The binder covers a largely hydrophobic surface on its target, a TonB-dependent receptor, or possibly one domain of it. There, a valine-rich strand with an exposed backbone edge lies beside a helix bearing leucine and aromatic side chains.

Target sequence: MAHFVKLDENNIVIGGVVVNNAALDADNQEASGIAFLNNLYGIEENWKQTSYNNNIRKQYAGIGYTYDPVADVFIAPQPYPSWSLDENFDWQPPTPRPEGERGQWYWDEATLSWVEV

Starting minibinder, 63 residues: EEEYAKYPLTPEMISFIKELIELSEVVEESEDGKYILLKKGNVNIEIYIDPETGTPVVVIEAN

Structure prediction before any mutation:
């Protein structure tokens, strides 16, 4: 089974489908899958392949993920306005989560700090 | 590895599913609304709620 996501004008994932391998050319899965999907309803859409096992494009793409065409990766939605992307395209808080402690922590954007639950 | 879809149902996904239903022949629909089988020509489209994640899954199968 191959996973395809539909992108909007801003490269935001707005939908996704799973397609059986019988519909695909094994040597050209993405291109053949896009053609199959677009021909199904006769509507051209911006499809990109993703991997549920995180084998391509960094990670599995869910609804609201952004496709970065320069890096060819899927990026998770920004969790909080104060967080920033690092060089691996992972979101980082401005304040590191406390290390070595057990317990549940949540981020408090108003105080820019972690609060233990 | 994370389990399937930690994503809630979104208006975009709901709109996408409604469009698939409108453009296809409905072959089967469960009483609880958690499963729909659609047909478009020789292609089957299954839409169901993944019982582990609670999110919609759209499976397209060519014959």
């Amino acid at each position: 089974m191959a996973h395809f996501v539909k992108l909007d004008e801003n490269n935001i994932v707005i939908g996704g489908v799973v397609v059986n391998n019988a519909a695909l050319d094994a040597d050209n899965q993405e291109a053949s899958g896009i053609a199959f999907l677009n021909n199904l309803y006769g509507i051209e859409e911006n499809w990109k392949q993703t991997s549920y096992n995180n084998n391509i494009r960094k990670q599995y793409a869910g609804i609201g993920y952004t496709y970065d065409p320069v890096a060819d990766v899927f990026i998770a939605p920004q969790p909080y306005p104060s967080w920033s992307l690092d060089e691996n395209f992972d979101w980082q808080p401005p304040t590191p989560r406390p290390e070595g402690e057990r317990g549940q922590w949540y981020w408090d954007e108003a105080t820019l700090s972690w609060v233990e639950v | 590895e994370e389990e399937y879809a930690k994503y809630p149902l979104t208006p975009e996904m709901i709109s996408f599913i409604k469009e698939l239903i409108e453009l296809s022949e409905v072959v089967e629909e469960s009483e609880d609304g958690k499963y729909i089988l659609l047909k478009k020509g020789n292609v089957n489209i299954e839409i169901y709620i993944d019982p582990e994640t609670g999110t919609p899954v759209v499976v397209i199968e060519a014959n």

The binder's fourth strand pairs with target V18 and N20, while its first helix lies across target I14, V17, Y41 and W47. All structures here are computed, so every effect on binding is a prediction rather than a measurement. Each round mutates the reference, meaning the best design so far, and residues belong to the binder unless marked as the target's.

## Round 1: Positions 1, 7, 23 and 62

Q: What follows from E1→D, Y7→L, L23→I and A62→P? E1 has no lasting contact, Y7 grazes the target, and L23 rests on target Y41. A62 sits against target A23 and F36, and its backbone hydrogen-bonds to target N20.

A: The variant scores below the starting design, which remains the reference. It cannot be placed reliably on the target. Proline may disturb the strand's end, but the four mutations cannot be separated here.

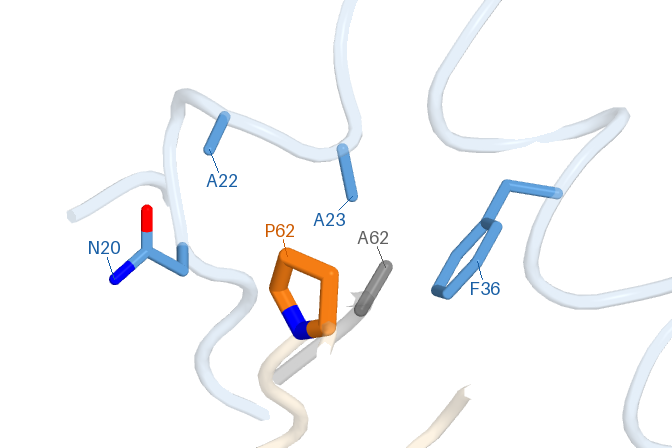
A62→P near target N20, A22, A23 and F36, with the old side chain gray, the new one orange and target residues blue. Each close-up shows one of several predicted models, with close polar atoms joined by dashes; the text counts only contacts that most of the models share.

## Round 2: Charges on the first helix

Q: E12 lies against target I14, and L20 against target Y41. How do E12→H and L20→K fare?

A: The calculation strongly disfavors them and finds no dependable binding arrangement. One possible cost is lysine's charge entering a hydrophobic contact.

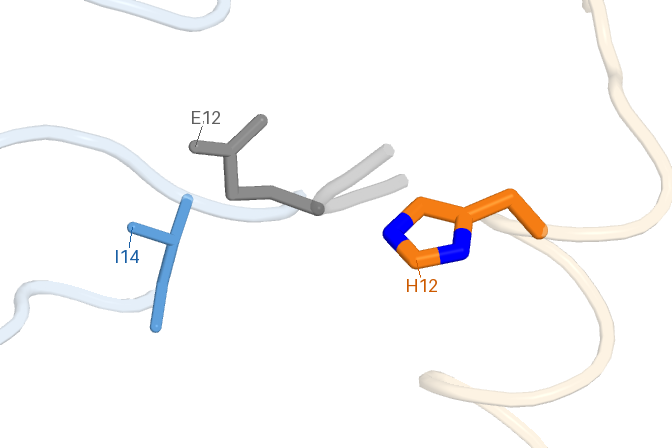
E12→H beside target I14, with the variant overlaid on the reference pose.

## Round 3: Both ends and the helix

Q: E1 and E2 make no stable contact, L23 meets target Y41, and A62 meets target N20, A23 and F36. What about E1→D, E2→P, L23→I and A62→P?

A: This set underperforms in silico, again with uncertain placement. Suspicion falls on the three mutations shared with round 1, especially the two at the interface.

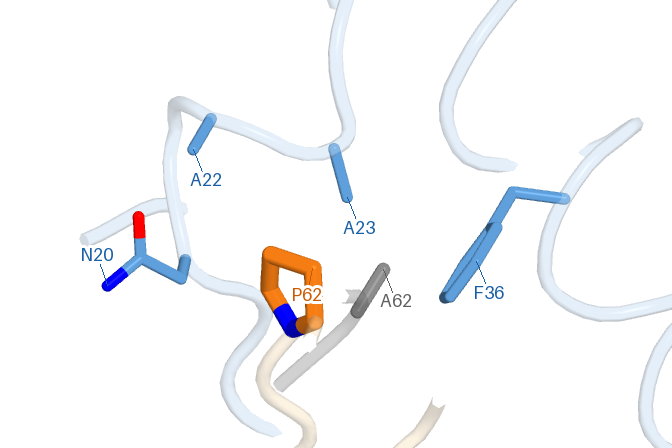
A62→P among target N20, A22, A23 and F36.

## Round 4: The opening loop and fourth strand

Q: Loop residues E2 and P8 have no regular partner on the target, and V59 only brushes target M1 and V18. What do E2→P, P8→D and V59→I do?

A: The variant scores above the reference and replaces it. I59 makes the same light contacts and the loop positions gain none, so the contacts leave this gain unexplained.

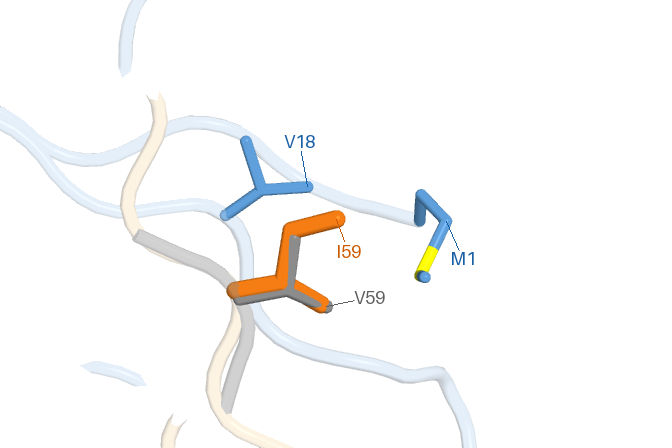
V59→I beside target M1 and V18.

## Round 5: Positions 16 and 61

Q: On the helix, F16 nestles among target K6, G15, V17 and W47. On the strand, E61 leans on target N20. How do F16→S and E61→D compare?

A: They score far below the reference. D61 adds a hydrogen bond to target N20, but S16 hardly reaches the target, and the binder shifts, losing contacts at T10, E12 and S24. Removing the ring probably leaves a hydrophobic gap that serine cannot fill.

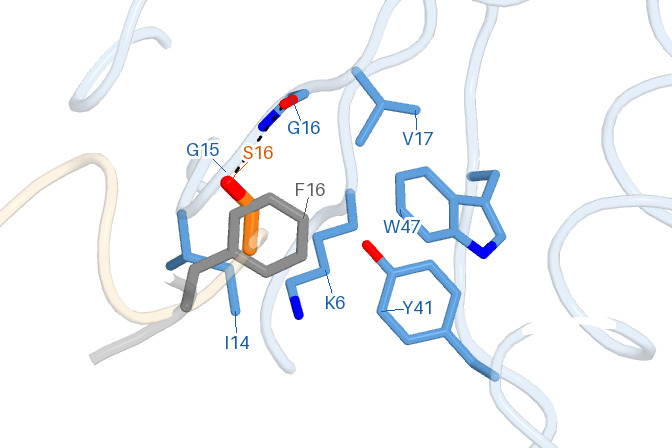
F16→S with surrounding target residues, including K6, G15, V17 and W47.

## Round 6: Along the helix face

Q: M13 skims the target strand, F16 contacts target V17 and W47 among others, E19 forms a salt bridge with target K6, and L20 meets target Y41. What comes of M13→I, F16→D, E19→M and L20→S?

A: The combination is heavily disfavored by the calculation. No trustworthy pose emerges, plausibly because two large hydrophobic side chains become small and polar while the salt bridge also goes.

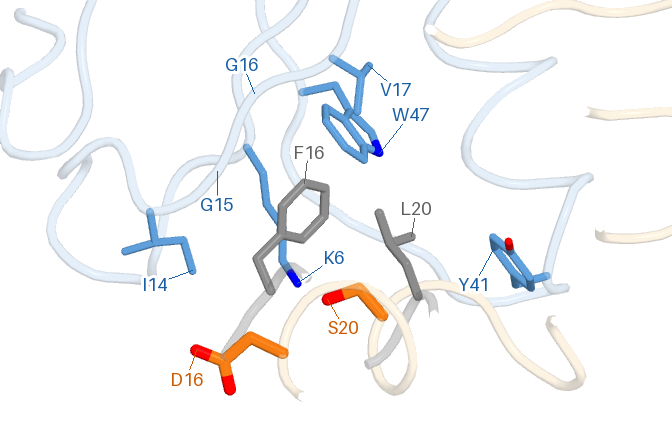
F16→D and L20→S overlaid on the reference pose, near target K6, V17, Y41 and W47.

## Round 7: Two glutamates

Q: E12, early in the helix, touches target I14, and E61 touches target N20. Where do E12→F and E61→Q leave the design?

A: It outperforms the reference in silico, and both mutations carry forward. Q61 stays on target N20, while F12 reaches target K6, I14, E45 and W47. Target Y41 now meets F16 and E19 instead of L20, S24 and K40. The ring's broader coverage is a likely benefit, though this round does not isolate it.

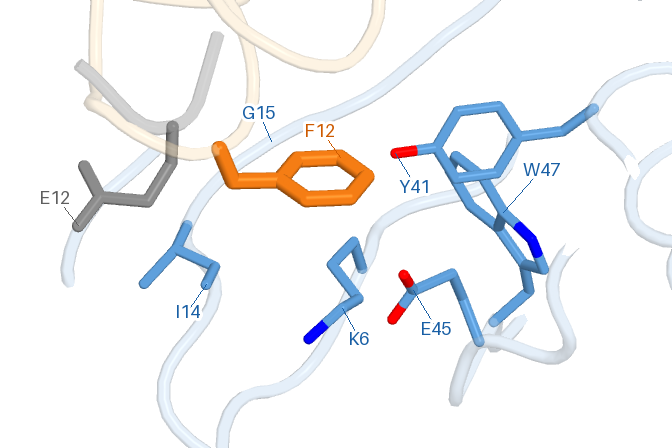
E12→F near target K6, I14, E45 and W47, with the old binder overlaid on the new pose.

## Round 8: Two loop positions

Q: A5 has no persistent contact, and Y7 just grazes target I63. What is the effect of A5→P and Y7→L?

A: The variant scores about level with the reference, which is kept. Neither new residue engages the target, suggesting a tolerant stretch of loop, although I60 loses contact with target V17.

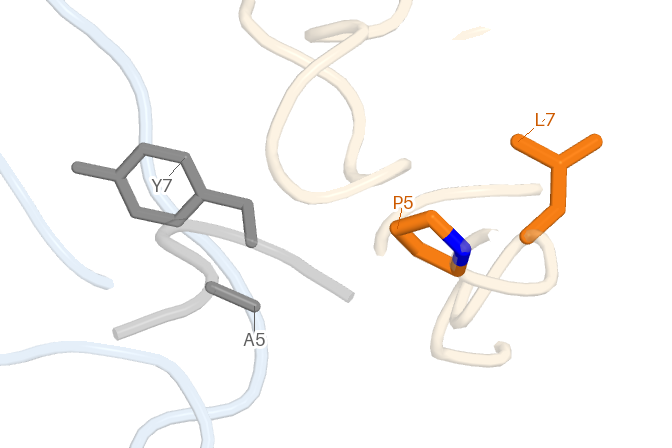
Y7→L and A5→P, with the old binder overlaid on the new pose and no target residue near enough to draw.

## Round 9: Positions 3, 7 and 12

Q: E3 lacks a steady partner, Y7 brushes target I63, and F12 covers target K6, I14, E45 and W47. What happens with E3→D, Y7→L and F12→E?

A: The calculation disfavors the variant. E12 retains only target I14, and the binder shifts, returning target Y41 to its earlier partners. This reversal suggests that the ring helps set the helix's position.

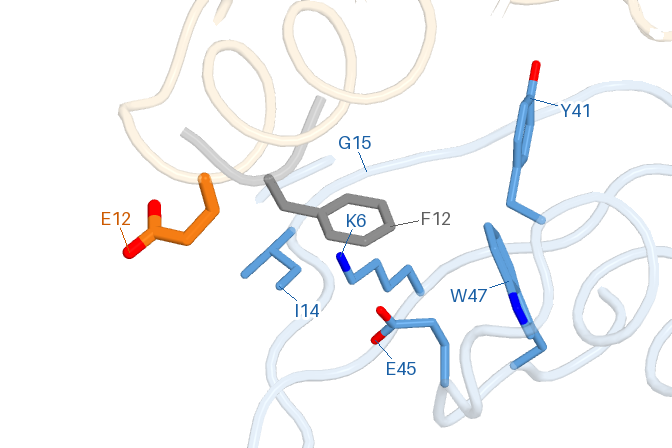
F12→E amid target K6, I14, E45 and W47.

## Round 10: Positions 23 and 61

Q: L23 lightly touches target L40 and Y41, and Q61 rests on target N20. How does the design respond to L23→I and Q61→N?

A: It scores below the reference. I23 only grazes target L40. N61 hydrogen-bonds to target N20, but A62 loses its own bond there and I60 leaves target V17. The shorter side chain may gain its bond at the expense of the strand's fit.

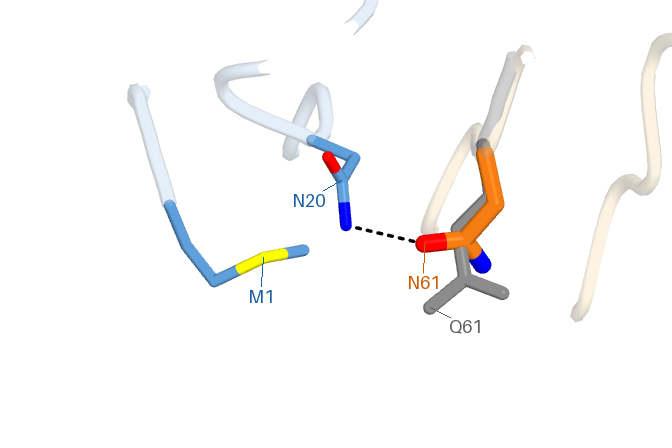
Q61→N beside target M1 and N20.

## Round 11: Positions 5, 7 and 12

Q: A5 holds no contact, Y7 skims target I63, and F12 occupies the patch around target I14 and W47. What do A5→P, Y7→L and F12→E yield?

A: They underperform in silico. L7 settles against target I63, but E12 keeps only target I14 and the shifted helix brings E19 near the like charge of target E45. Since the two loop mutations were neutral in round 8, the loss points to F12→E.

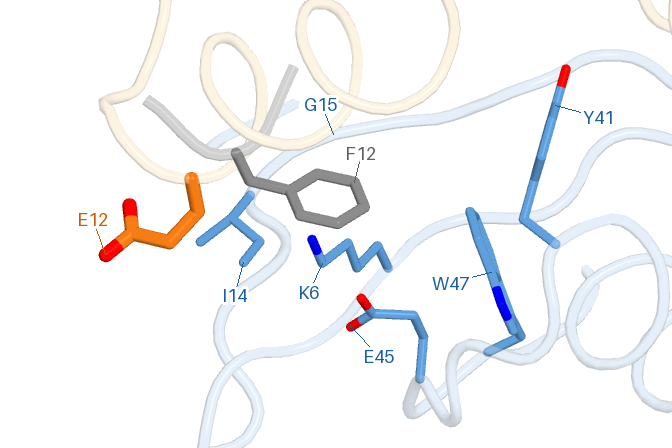
F12→E with target K6, I14, Y41, E45 and W47.

## Round 12: Positions 7 and 12

Q: And what of Y7→L and F12→E alone, replacing the same light touch on target I63 and the same ring beside target W47?

A: This pair also scores below the reference. L7 has no stable contact, E12 reaches only target I14, and F16 and E19 slip off target Y41. The missing ring is again the likely cause.

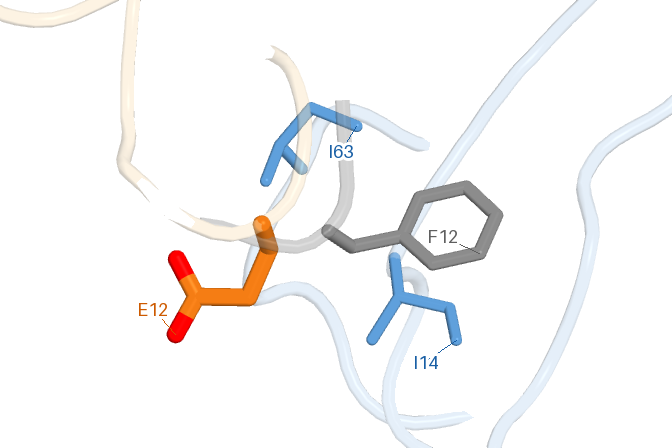
F12→E near target I14 and I63, with the old binder overlaid on the new pose.

## Round 13: Two tyrosines

Q: S15 on the helix scarcely meets target Y41. V58 lies against target V17 and shares a backbone hydrogen bond with target V18. What do S15→Y and V58→Y bring?

A: The variant underperforms by a wide margin in silico and has no reliable pose. Tyrosine may be too bulky where the strands pair, though position 15 could contribute.

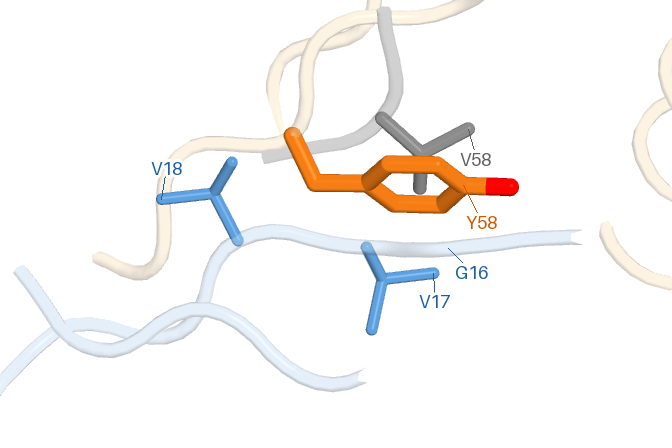
V58→Y overlaid on the reference pose, beside target G16, V17 and V18.

## Round 14: Loop, helix and strand

Q: D8 has no lasting contact, while E19, L20 and Q61 rest on target Y41, L40 and N20, respectively. How do D8→M, E19→M, L20→Q and Q61→G turn out?

A: They are strongly disfavored by the calculation. M19 reaches target Y41 and I43, and Q20 hydrogen-bonds to target Y41, but G61 barely meets target N20 and A62 loses target N20 and A23. Glycine may loosen the strand, and glutamine may be a poor substitute for leucine against target L40.

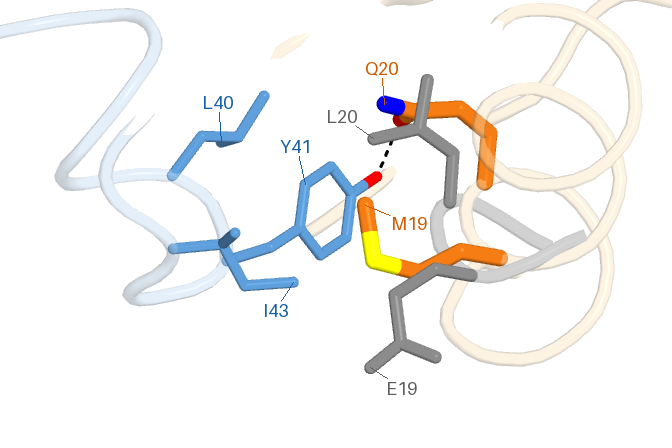
E19→M and L20→Q near target L40, Y41 and I43.

## Round 15: Positions 7, 10, 12 and 61

Q: Y7 grazes target I63, and T10 touches it while hydrogen-bonding to the backbone of target I14. F12 covers the patch at target W47, and Q61 meets target N20. What results from Y7→A, T10→R, F12→L and Q61→I?

A: The design scores below the reference. In a shifted pose, A7 and R10 hold no contact, L12 moves to target I63, and I61 only brushes target N20. Losing both threonine's bond and the aromatic ring probably matters, but their shares are unknown.

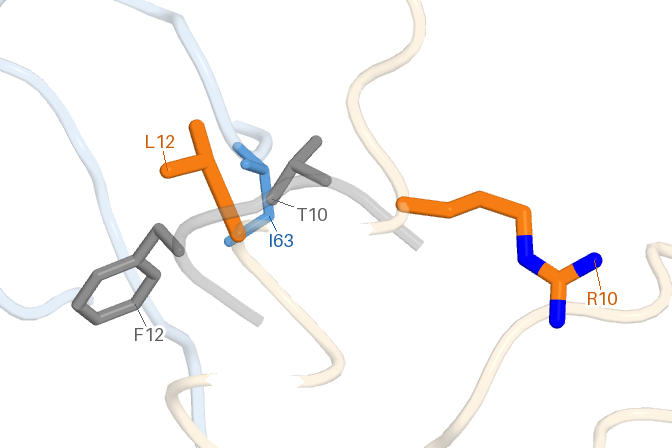
F12→L and T10→R near target I63, with the old binder overlaid on the new pose.

## Round 16: Positions 5, 20, 23 and 61

Q: A5 has no regular partner, L20 rests on target L40, L23 skims target L40 and Y41, and Q61 meets target N20. What about A5→P, L20→M, L23→I and Q61→E?

A: The calculation favors this variant, which becomes the reference. M20 spans target L40 and Y41, and F12 adds target Y41, while the other three mutated positions gain no contact. Flexible, nonpolar methionine may fit the target helix more fully, although no single mutation can take the credit.

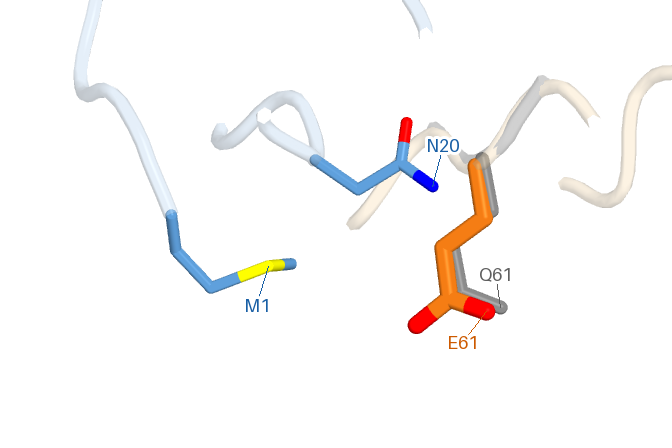
Q61→E beside target M1 and N20.

## Round 17: Positions 7 and 62

Q: Y7 now has no steady contact, while A62 bonds through its backbone to target N20 and touches target A23 and F36. How do Y7→L and A62→P fare?

A: They underperform in silico. L7 reaches target G16, and P62 sits on target N20 and A22 without alanine's hydrogen bond or its two hydrophobic contacts. Y7→L was tolerated in round 8, so the likelier cause is proline, which constrains the backbone and has no amide hydrogen to donate.

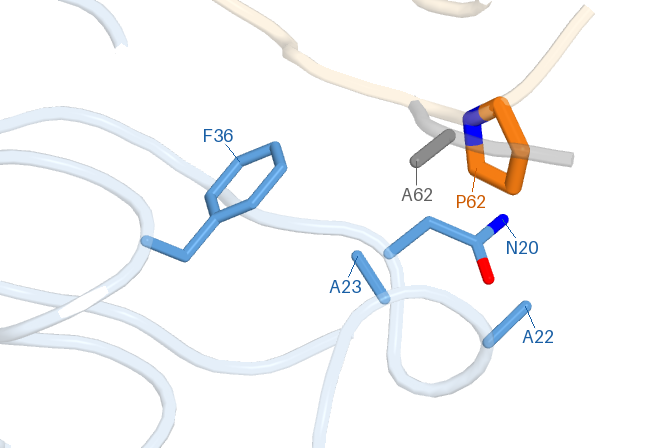
A62→P with target N20, A22, A23 and F36.

## Round 18: Positions 3, 12 and 20

Q: E3 lacks a stable contact, F12 touches target K6, I14, Y41, E45 and W47, and M20 bridges target L40 and Y41. What follows from E3→D, F12→E and M20→L?

A: The variant scores far below the reference. E12 keeps only target I14, L20 merely grazes target Y41, and T10 no longer rests against target I14 and I63. Thinning the contacts at two points along the helix may explain the size of the drop.

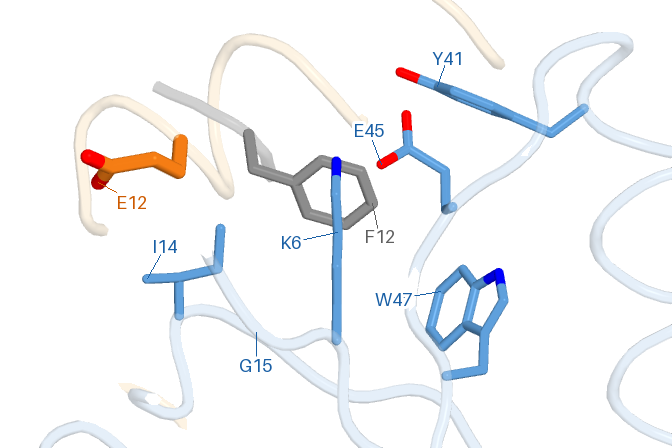
F12→E among target K6, I14, Y41, E45 and W47.

## What the predictions favor

The best design comes from round 16 and scores far above the start, with a confidently predicted interface. It carries E2→P, A5→P, P8→D, E12→F, L20→M, L23→I and V59→I, with position 61 back at glutamate.

Final sequence: EPEYPKYDLTPFMISFIKEMIEISEVVEESEDGKYILLKKGNVNIEIYIDPETGTPVVIIEAN

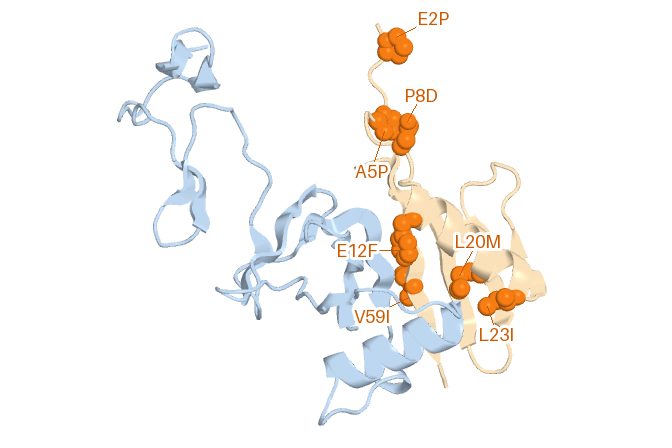
The final complex, with the target pale blue, the binder pale orange and side chains that differ from the start as orange spheres.

The predictions favor a binder that pairs a strand with the target's exposed edge. V58 and I60 supply backbone hydrogen bonds to target V18 and N20 and, with V43, hydrophobic cover for target V17, F36 and L40. Glutamate or glutamine suits position 61, and a small alanine at 62 fits against target A23 and F36. Variants with tyrosine at 58, proline at 62, or aspartate, asparagine, glycine or isoleucine at 61 are disfavored, though always in company with other mutations. An added hydrogen bond does not by itself ensure stronger predicted binding.

On the helix, the clearest preference is for phenylalanine over glutamate at 12, beside target I14 and W47. Less directly, the predictions favor an aromatic ring at 16 over target V17 and W47, a nonpolar side chain such as methionine at 20 against target L40 and Y41, and threonine at 10 bonding to the backbone of target I14. The opening loop appears to tolerate change, whereas small polar or charged side chains at 12, 16 and 20 are the ones to avoid.